Client: How does an antibody grip a surface where small hydrophobic side chains lie among acids, amides and long basic residues? That is the problem at this largely helical site on a bacterial transcriptional regulator of the PadR family.

The target sequence is: MAEAISTQLKKGVLDLCVLALLDQGDNYAYEIAGALAQAVDMGEGTIYPLMRRLQQDGYVSTYLQESPSGPPRKYYRITPAGQASLSQQKQEWRQFSGAVSRLLGGNDEQV

The starting antibody Fv is: VH: QVQLVQSGAEVKKPGASVKVSCKAFGYTFTLSYMHWVRQAPGQGLEWVGWIFPVTGNTNYAQKFQGRVTMTRDTSISTAYMELSRLRSDDTAVYYCARKNFFDDSLDIWGQGTMVTVSS VL: DIQMTQSPSSVSASVGDRVTIACRASESFSEYLNWYQQRPGKAPQLLIYAASKLQSGVPSRFSGSGSGTDFTLTINSLQPEDFATYYCQQRYGGTYTFGGGTKLEIK

Folding the sequences together gives this model.
Amino acid sequence: MAEAISTQLKKGVLDLCVLALLDQGDNYAYEIAGALAQAVDMGEGTIYPLMRRLQQDGYVSTYLQESPSGPPRKYYRITPAGQASLSQQKQEWRQFSGAVSRLLGGNDEQV
Amino acid sequence: QVQLVQSGAEVKKPGASVKVSCKAFGYTFTLSYMHWVRQAPGQGLEWVGWIFPVTGNTNYAQKFQGRVTMTRDTSISTAYMELSRLRSDDTAVYYCARKNFFDDSLDIWGQGTMVTVSS
Amino acid sequence: DIQMTQSPSSVSASVGDRVTIACRASESFSEYLNWYQQRPGKAPQLLIYAASKLQSGVPSRFSGSGSGTDFTLTINSLQPEDFATYYCQQRYGGTYTFGGGTKLEIK
Repeated sequence: MAEAISTQLKKGVLDLCVLALLDQGDNYAYEIAGALAQAVDMGEGTIYPLMRRLQQDGYVSTYLQESPSGPPRKYYRITPAGQASLSQQKQEWRQFSGAVSRLLGGNDEQV
Repeated sequence: QVQLVQSGAEVKKPGASVKVSCKAFGYTFTLSYMHWVRQAPGQGLEWVGWIFPVTGNTNYAQKFQGRVTMTRDTSISTAYMELSRLRSDDTAVYYCARKNFFDDSLDIWGQGTMVTVSS
Repeated sequence: DIQMTQSPSSVSASVGDRVTIACRASESFSEYLNWYQQRPGKAPQLLIYAASKLQSGVPSRFSGSGSGTDFTLTINSLQPEDFATYYCQQRYGGTYTFGGGTKLEIK
């Protein structure tokens, strides 16, 4: 029960987190996965299906970049549609998390 | 309380390097971008760059590319900015500031570190 | 390569006056324009975020408006503590840009 709820909550927030990282600069999936693993304890197997969905929805695009020490890396870039989705999701999250914090006994939210 | 505390004032000679520290309190250091902004005496604010402490990724203003290095030590919640090959026009107060996740504002600022470059 | 132009560069005003400060971006990028107040000898402080939203603890005499490339900060009844320098700021991609600042001086 608790793991299922936590998994569903994480999945709903992972799009937000990925778009937020890409909004600060283009990146490749391995590094995004590493950041999310440390920040929100995301499993590595989640990243590639997530990125594929974001690309299919038009929120990210991709390109190849040469690497001096290995094969070319696939980079992801947020699109204007992705930036709009990010802005909306940030607003919704702020409203939702604030309401939850208030119900749980106060405004303890720290960013 | 959420706050950023910076290292003390520095006096350096041209050609030297300076490393300023910024210690974070009261929030999860790794999850917020840390920015550096400088201000020469009597002048406006100038963005230097940012570091994302989780990954160590950085982005520098073009003007500072090749002279600035931003690092962090996540075990002590501290960010660092090092500026090399100092010139007299690098004399400024250097601020660290935390990025707000929701609106790209810099909502918490350190007290500033005065760096004076003179002979 | 977004440039932010603030005007005027300085303004002299009296307590009780209404003051308007303008900030123009060279390109329309986002609505995330922020305003900072810096009193002499102090670090900047966030005043307004997302173009029009007041930071916690900021008096209601401050307001922000605008969109696209043109933004304004208005102080409706100037108080002695409002004599400071004001900066706008916006993000473009991974880079941040500040306006040149507007120094508000007592007449």

Consultant: It has to cover the nonpolar surface while leaving polar groups with partners or access to water. Every binding verdict here comes from a prediction of the interface, so structures and outcomes alike are computed, not measured. Numbering runs sequentially along each chain, and residues marked heavy or light belong to the antibody.

Client: True or false: compared with the starting design, F to L at heavy position 101 changes binding very little.

Consultant: False; predicted binding deteriorates. Heavy F101, in CDR-H3, rests against target L16, A20 and K90, with a backbone hydrogen bond to K90. The leucine candidate has no reliable modelled placement. The smaller side chain may cover too little surface in this background, and the start remains the running best.

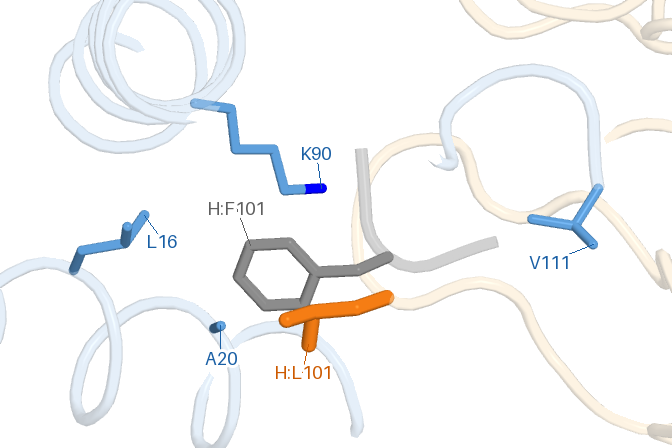
F to L at heavy 101, with the old side chain gray, the new one orange, and target L16, A20, K90 and V111 blue. In every panel, a dashed line is a polar contact in that particular model; the text follows the consensus of the predictions, so the two can differ.

Client: What's the binding verdict on N to Y at heavy position 57?

Consultant: Indifferent: no real change is predicted. Asparagine at this CDR-H2 position hydrogen bonds to target E31, and tyrosine does the same. The ring apparently adds little, and the edit is not kept.

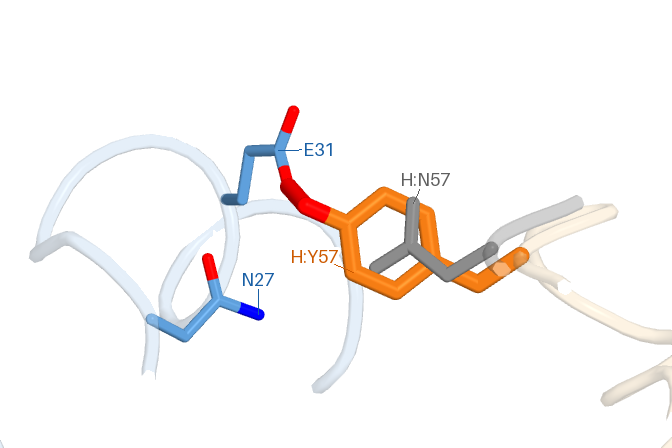
N to Y at heavy 57, with target N27 and E31.

Client: G to A at light position 94: good idea or bad idea for binding?

Consultant: Bad idea; computed binding drops. Light G94, in CDR-L3, only grazes target Q24, and with alanine the complex becomes uncertain. So faint a contact doesn't explain the loss. Glycine stays.

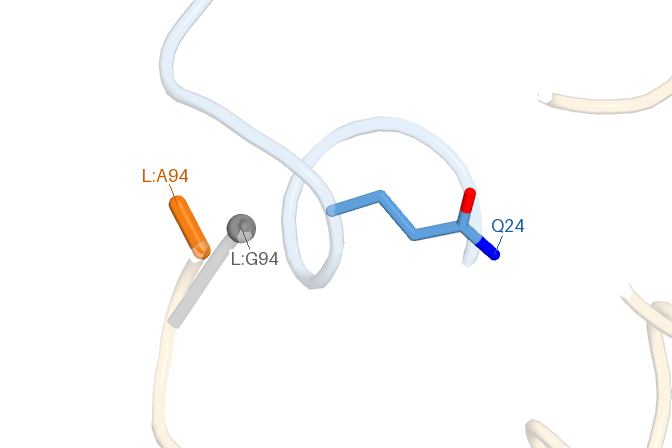
G to A at light 94, with target Q24.

Client: Does the candidate with L to T at heavy position 31 improve binding?

Consultant: No; predicted binding is neither better nor worse. Heavy L31, in CDR-H1, leans on target A39, while threonine makes no lasting contact. That suggests this hydrophobic touch contributes little here. The running best keeps leucine.

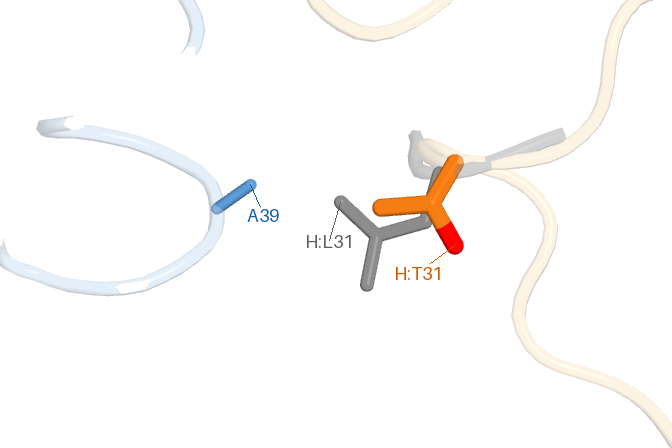
L to T at heavy 31, with target A39.

Client: True or false: against the running best, F to Q at heavy position 102 changes binding very little.

Consultant: False; modelled binding deteriorates. Heavy F102, in CDR-H3, lies against target K90, W93 and R94, whereas the glutamine candidate finds no convincing fit. Tryptophan and the carbon stems of lysine and arginine offer a good bed for an aromatic ring, and a polar amide probably suits it less well. Phenylalanine stays.

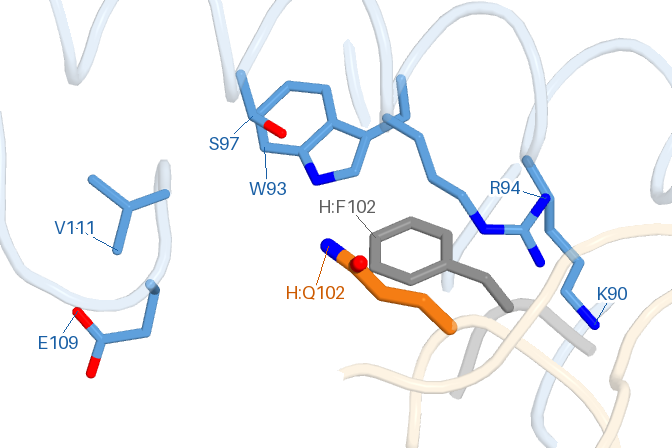
F to Q at heavy 102, with target residues including K90, W93 and R94.

Client: What's the verdict on L to Q at heavy position 31 together with V to T at heavy position 54?

Consultant: Unfavorable: weaker predicted binding. Heavy L31 meets target A39, and heavy V54, in CDR-H2, meets A35 and Q38 on the same helix. Both edits add polarity against mostly nonpolar surface, a plausible cost. The new contacts are uncertain, neither edit can be blamed alone, and both are dropped.

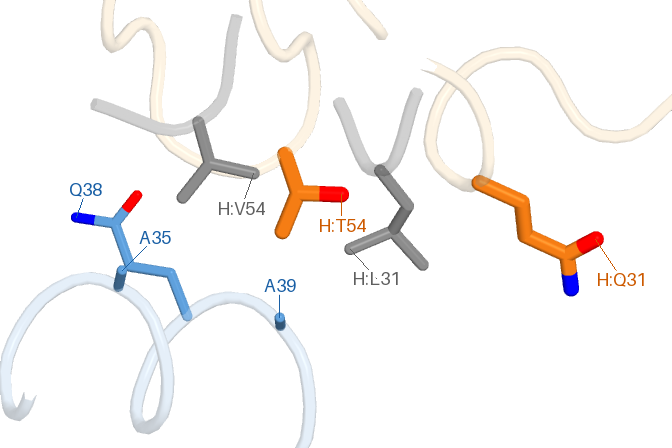
V to T at heavy 54 and L to Q at heavy 31, with target A35, Q38 and A39.

Client: W to N at heavy position 50, N to Y at heavy 57 and R to K at light 91: good idea or bad?

Consultant: Bad idea; expected binding drops, and none is kept. In the running best, heavy W50 of CDR-H2 covers target Q24, and heavy N57 bonds to E31. Light R91, in CDR-L3, forms a salt bridge with target D23 and hydrogen bonds to its backbone. This candidate cannot be placed reliably. Since the tyrosine was neutral alone, suspicion falls on the other edits or on the combination.

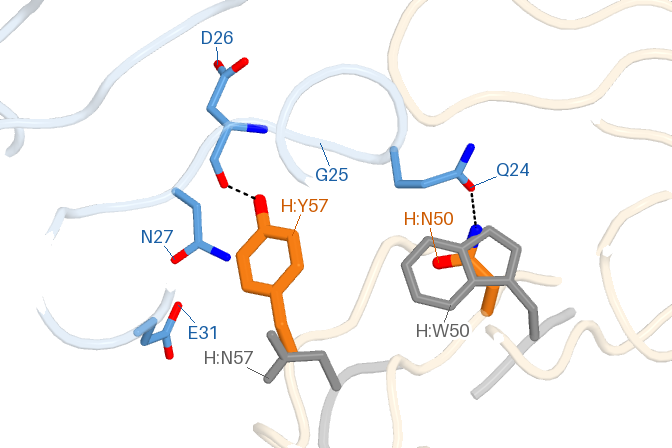
N to Y at heavy 57 and W to N at heavy 50, with target Q24, G25, D26, N27 and E31.

Client: Is V to S at heavy position 54 an improvement?

Consultant: No, a predicted regression, so valine stays. Its branched hydrocarbon fits against target A35 and Q38, while serine leaves the binding arrangement unresolved. I infer that this spot prefers nonpolar bulk, which also fits the earlier candidate carrying threonine here.

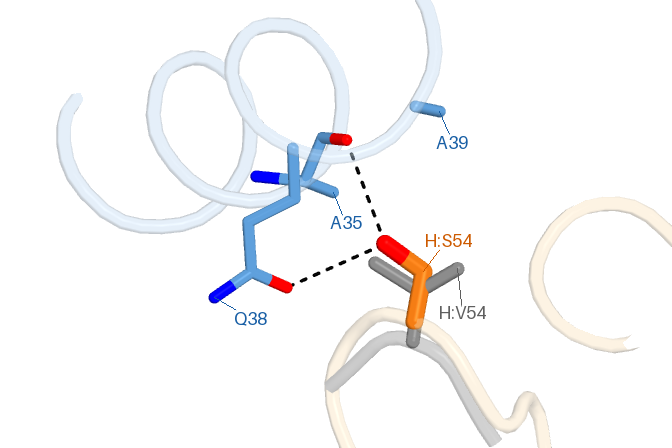
V to S at heavy 54, with target A35, Q38 and A39.

Client: True or false: T to I at heavy position 55 changes binding very little.

Consultant: False; predicted binding improves. Threonine at this CDR-H2 position touches target A35, and isoleucine spans both A35 and E31, probably burying more nonpolar surface. Elsewhere, heavy D104 gains a hydrogen bond to target Q24 and light R91 settles against D23, although heavy N57 loses its bond to E31. This candidate becomes the running best.

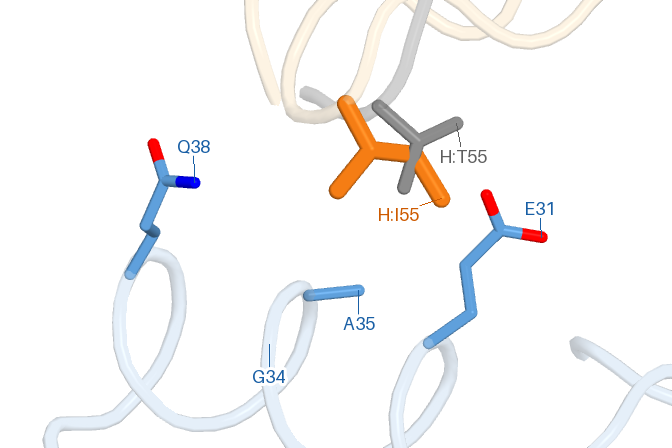
T to I at heavy 55, with target E31, G34, A35 and Q38.

Client: What's the binding verdict on N to K at heavy position 57?

Consultant: Favorable: stronger modelled binding. Heavy N57 by now only brushes target N27. Lysine lies along N27, hydrogen bonds to the D26 backbone and forms a salt bridge with E31. Reach combined with positive charge likely supplies what asparagine and tyrosine lack. Heavy F102 also gains a backbone hydrogen bond to target K90, while heavy F101 stops packing there. The lysine carries forward.

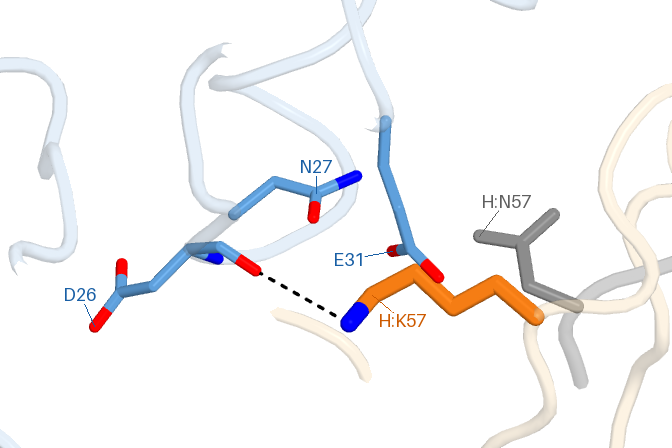
N to K at heavy 57, with target D26, N27 and E31.

Client: D to H at heavy position 104 with G to Y at light position 94: good idea or bad?

Consultant: Bad idea; predicted binding drops. In CDR-H3, heavy 104 switches its hydrogen bond from target Q24 to D23. Light Y94 covers target Q24 and G25 and bonds to D26, far more than glycine does, and heavy K57 gains a bond to N27. However, heavy K99 and light R91 both lose their packing against target Q24. The added contacts may come at the expense of the existing fit, though the cause is unclear. Neither edit is kept.

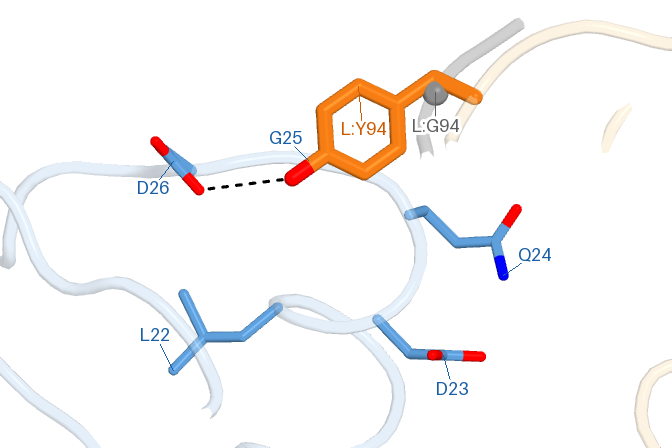
G to Y at light 94, with target L22, D23, Q24, G25 and D26.

Client: Does K to L at heavy position 99 with D to T at heavy position 104 represent an improvement?

Consultant: Yes, a predicted improvement, and both CDR-H3 edits join the running best. Leucine keeps lysine's contact with target Q24, while threonine hydrogen bonds to target K90 where aspartate bonded to Q24. Heavy D103 regains a salt bridge with target R94, and light Y32 bonds to D23, though light R91 slips off Q24. In the starting design, heavy K99 sits near target K90 and heavy D104 near target D23, so removing like charges may help. The credit belongs to the pair.

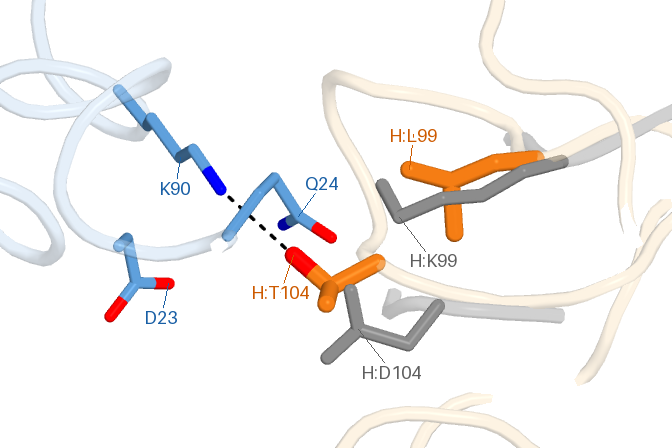
D to T at heavy 104 and K to L at heavy 99, with target D23, Q24 and K90.

Client: True or false: Y to K at light position 32 changes binding very little.

Consultant: True, as modelled. Light Y32, in CDR-L1, both presses against target D23 and hydrogen bonds to it. Lysine substitutes a salt bridge, apparently an even trade, so tyrosine stays.

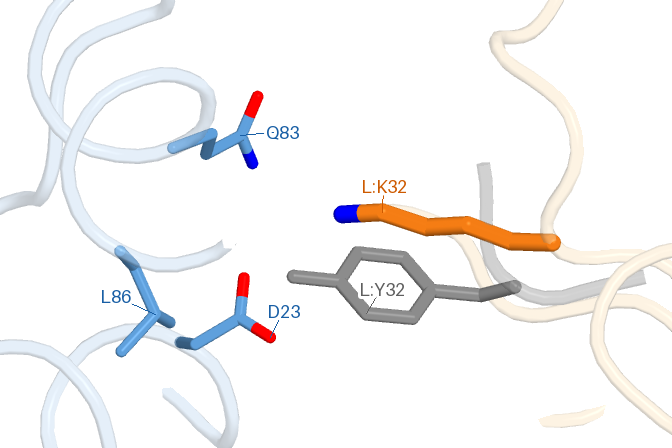
Y to K at light 32, with target D23, Q83 and L86.

Client: What's the verdict on Y to F at light position 49?

Consultant: Indifferent: no real change in computed binding. This framework tyrosine scarcely reaches target R94, and phenylalanine holds no persistent contact. The hydroxyl seems dispensable, and the running best is unchanged.

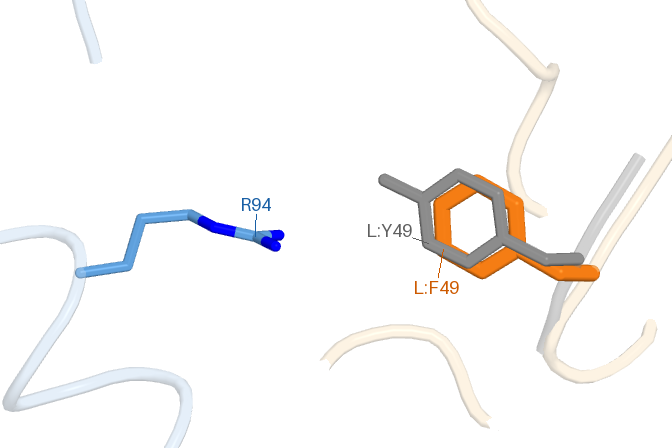
Y to F at light 49, with target R94.

Client: L to I at heavy position 31, F to L at heavy 101 and R to N at light 91: good idea or bad?

Consultant: Good idea; predicted affinity rises, and all three carry forward. Heavy I31 keeps the contact with target A39. Heavy L101 retains target A20, Q24 and the backbone bond to K90, but gives up L21. Light N91 only skims target D23 and Q24, losing arginine's salt bridge and hydrogen bond. These contacts don't explain the gain, and no edit is isolated. The same leucine at heavy 101 was unfavorable alone in the starting design, so its effect may depend on its surroundings.

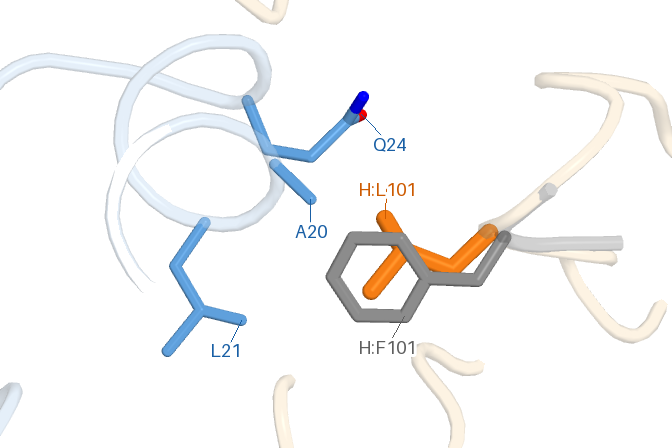
F to L at heavy 101, with target A20, L21 and Q24.

Client: Does I to W at heavy position 31 with Y to Q at heavy position 33 improve binding?

Consultant: No, a large predicted regression, and neither is kept. In CDR-H1, heavy I31 sits against target A39, and heavy Y33 covers L21 and Q24. With both replaced, no dependable complex emerges. Tryptophan may crowd the helix, and glutamine may leave nonpolar surface uncovered, but their effects can't be separated.

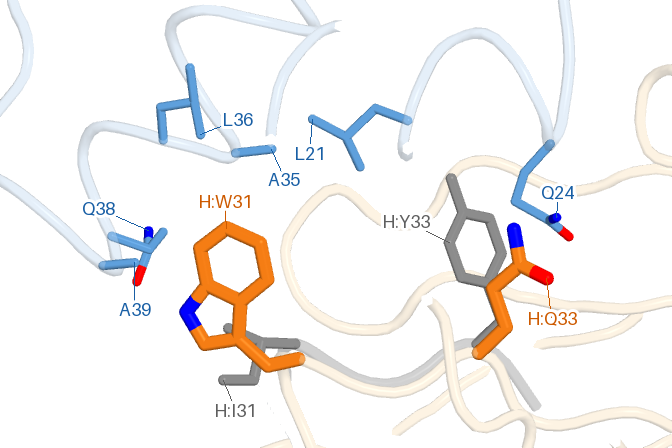
I to W at heavy 31 and Y to Q at heavy 33, with target residues including L21, Q24 and A39.

Client: Which candidate is best overall?

Consultant: The one with heavy I31, I55, K57, L99, L101 and T104, plus light N91. Its predicted binding is far better than the start's, and its interface is modelled with confidence.

Its sequence is: VH: QVQLVQSGAEVKKPGASVKVSCKAFGYTFTISYMHWVRQAPGQGLEWVGWIFPVIGKTNYAQKFQGRVTMTRDTSISTAYMELSRLRSDDTAVYYCARLNLFDTSLDIWGQGTMVTVSS VL: DIQMTQSPSSVSASVGDRVTIACRASESFSEYLNWYQQRPGKAPQLLIYAASKLQSGVPSRFSGSGSGTDFTLTINSLQPEDFATYYCQQNYGGTYTFGGGTKLEIK

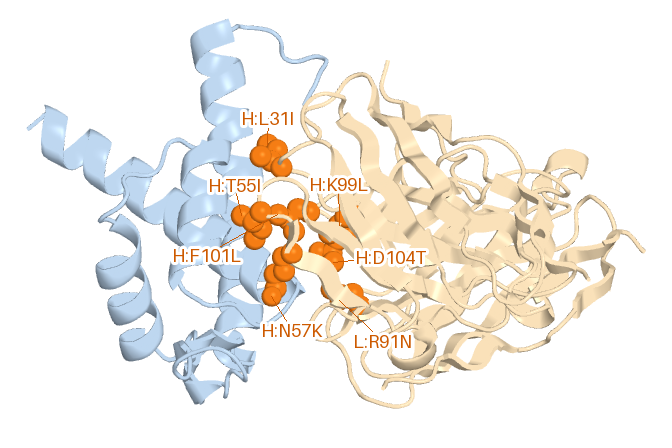
The whole final complex, with the target pale blue, the antibody pale orange, and side chains that differ from the start as orange spheres.

Client: So what does this target want from a binder?

Consultant: The predictions favor a mostly heavy-chain interface. Branched hydrophobic residues at heavy 31, 54 and 55 follow the target helix bearing A35 and A39. Aromatics at heavy 33, 50 and 52, with leucines at heavy 99 and 101, cover the patch of target A20, L21 and Q24. An aromatic at heavy 102 suits target K90, W93 and R94.

Around that packing, they favor matched polar partners: a long cation at heavy 57 for target E31, an acid at heavy 103 for R94, and neutral hydrogen-bonding groups at heavy 104 and light 32 for K90 and D23.

They argue against polar replacements at heavy 54 and 102, against enlarging light G94, and most strongly against pairing a bulky heavy 31 with loss of the heavy 33 ring. Extra contacts alone don't ensure better predicted binding, so judge each edit in the design that carries it.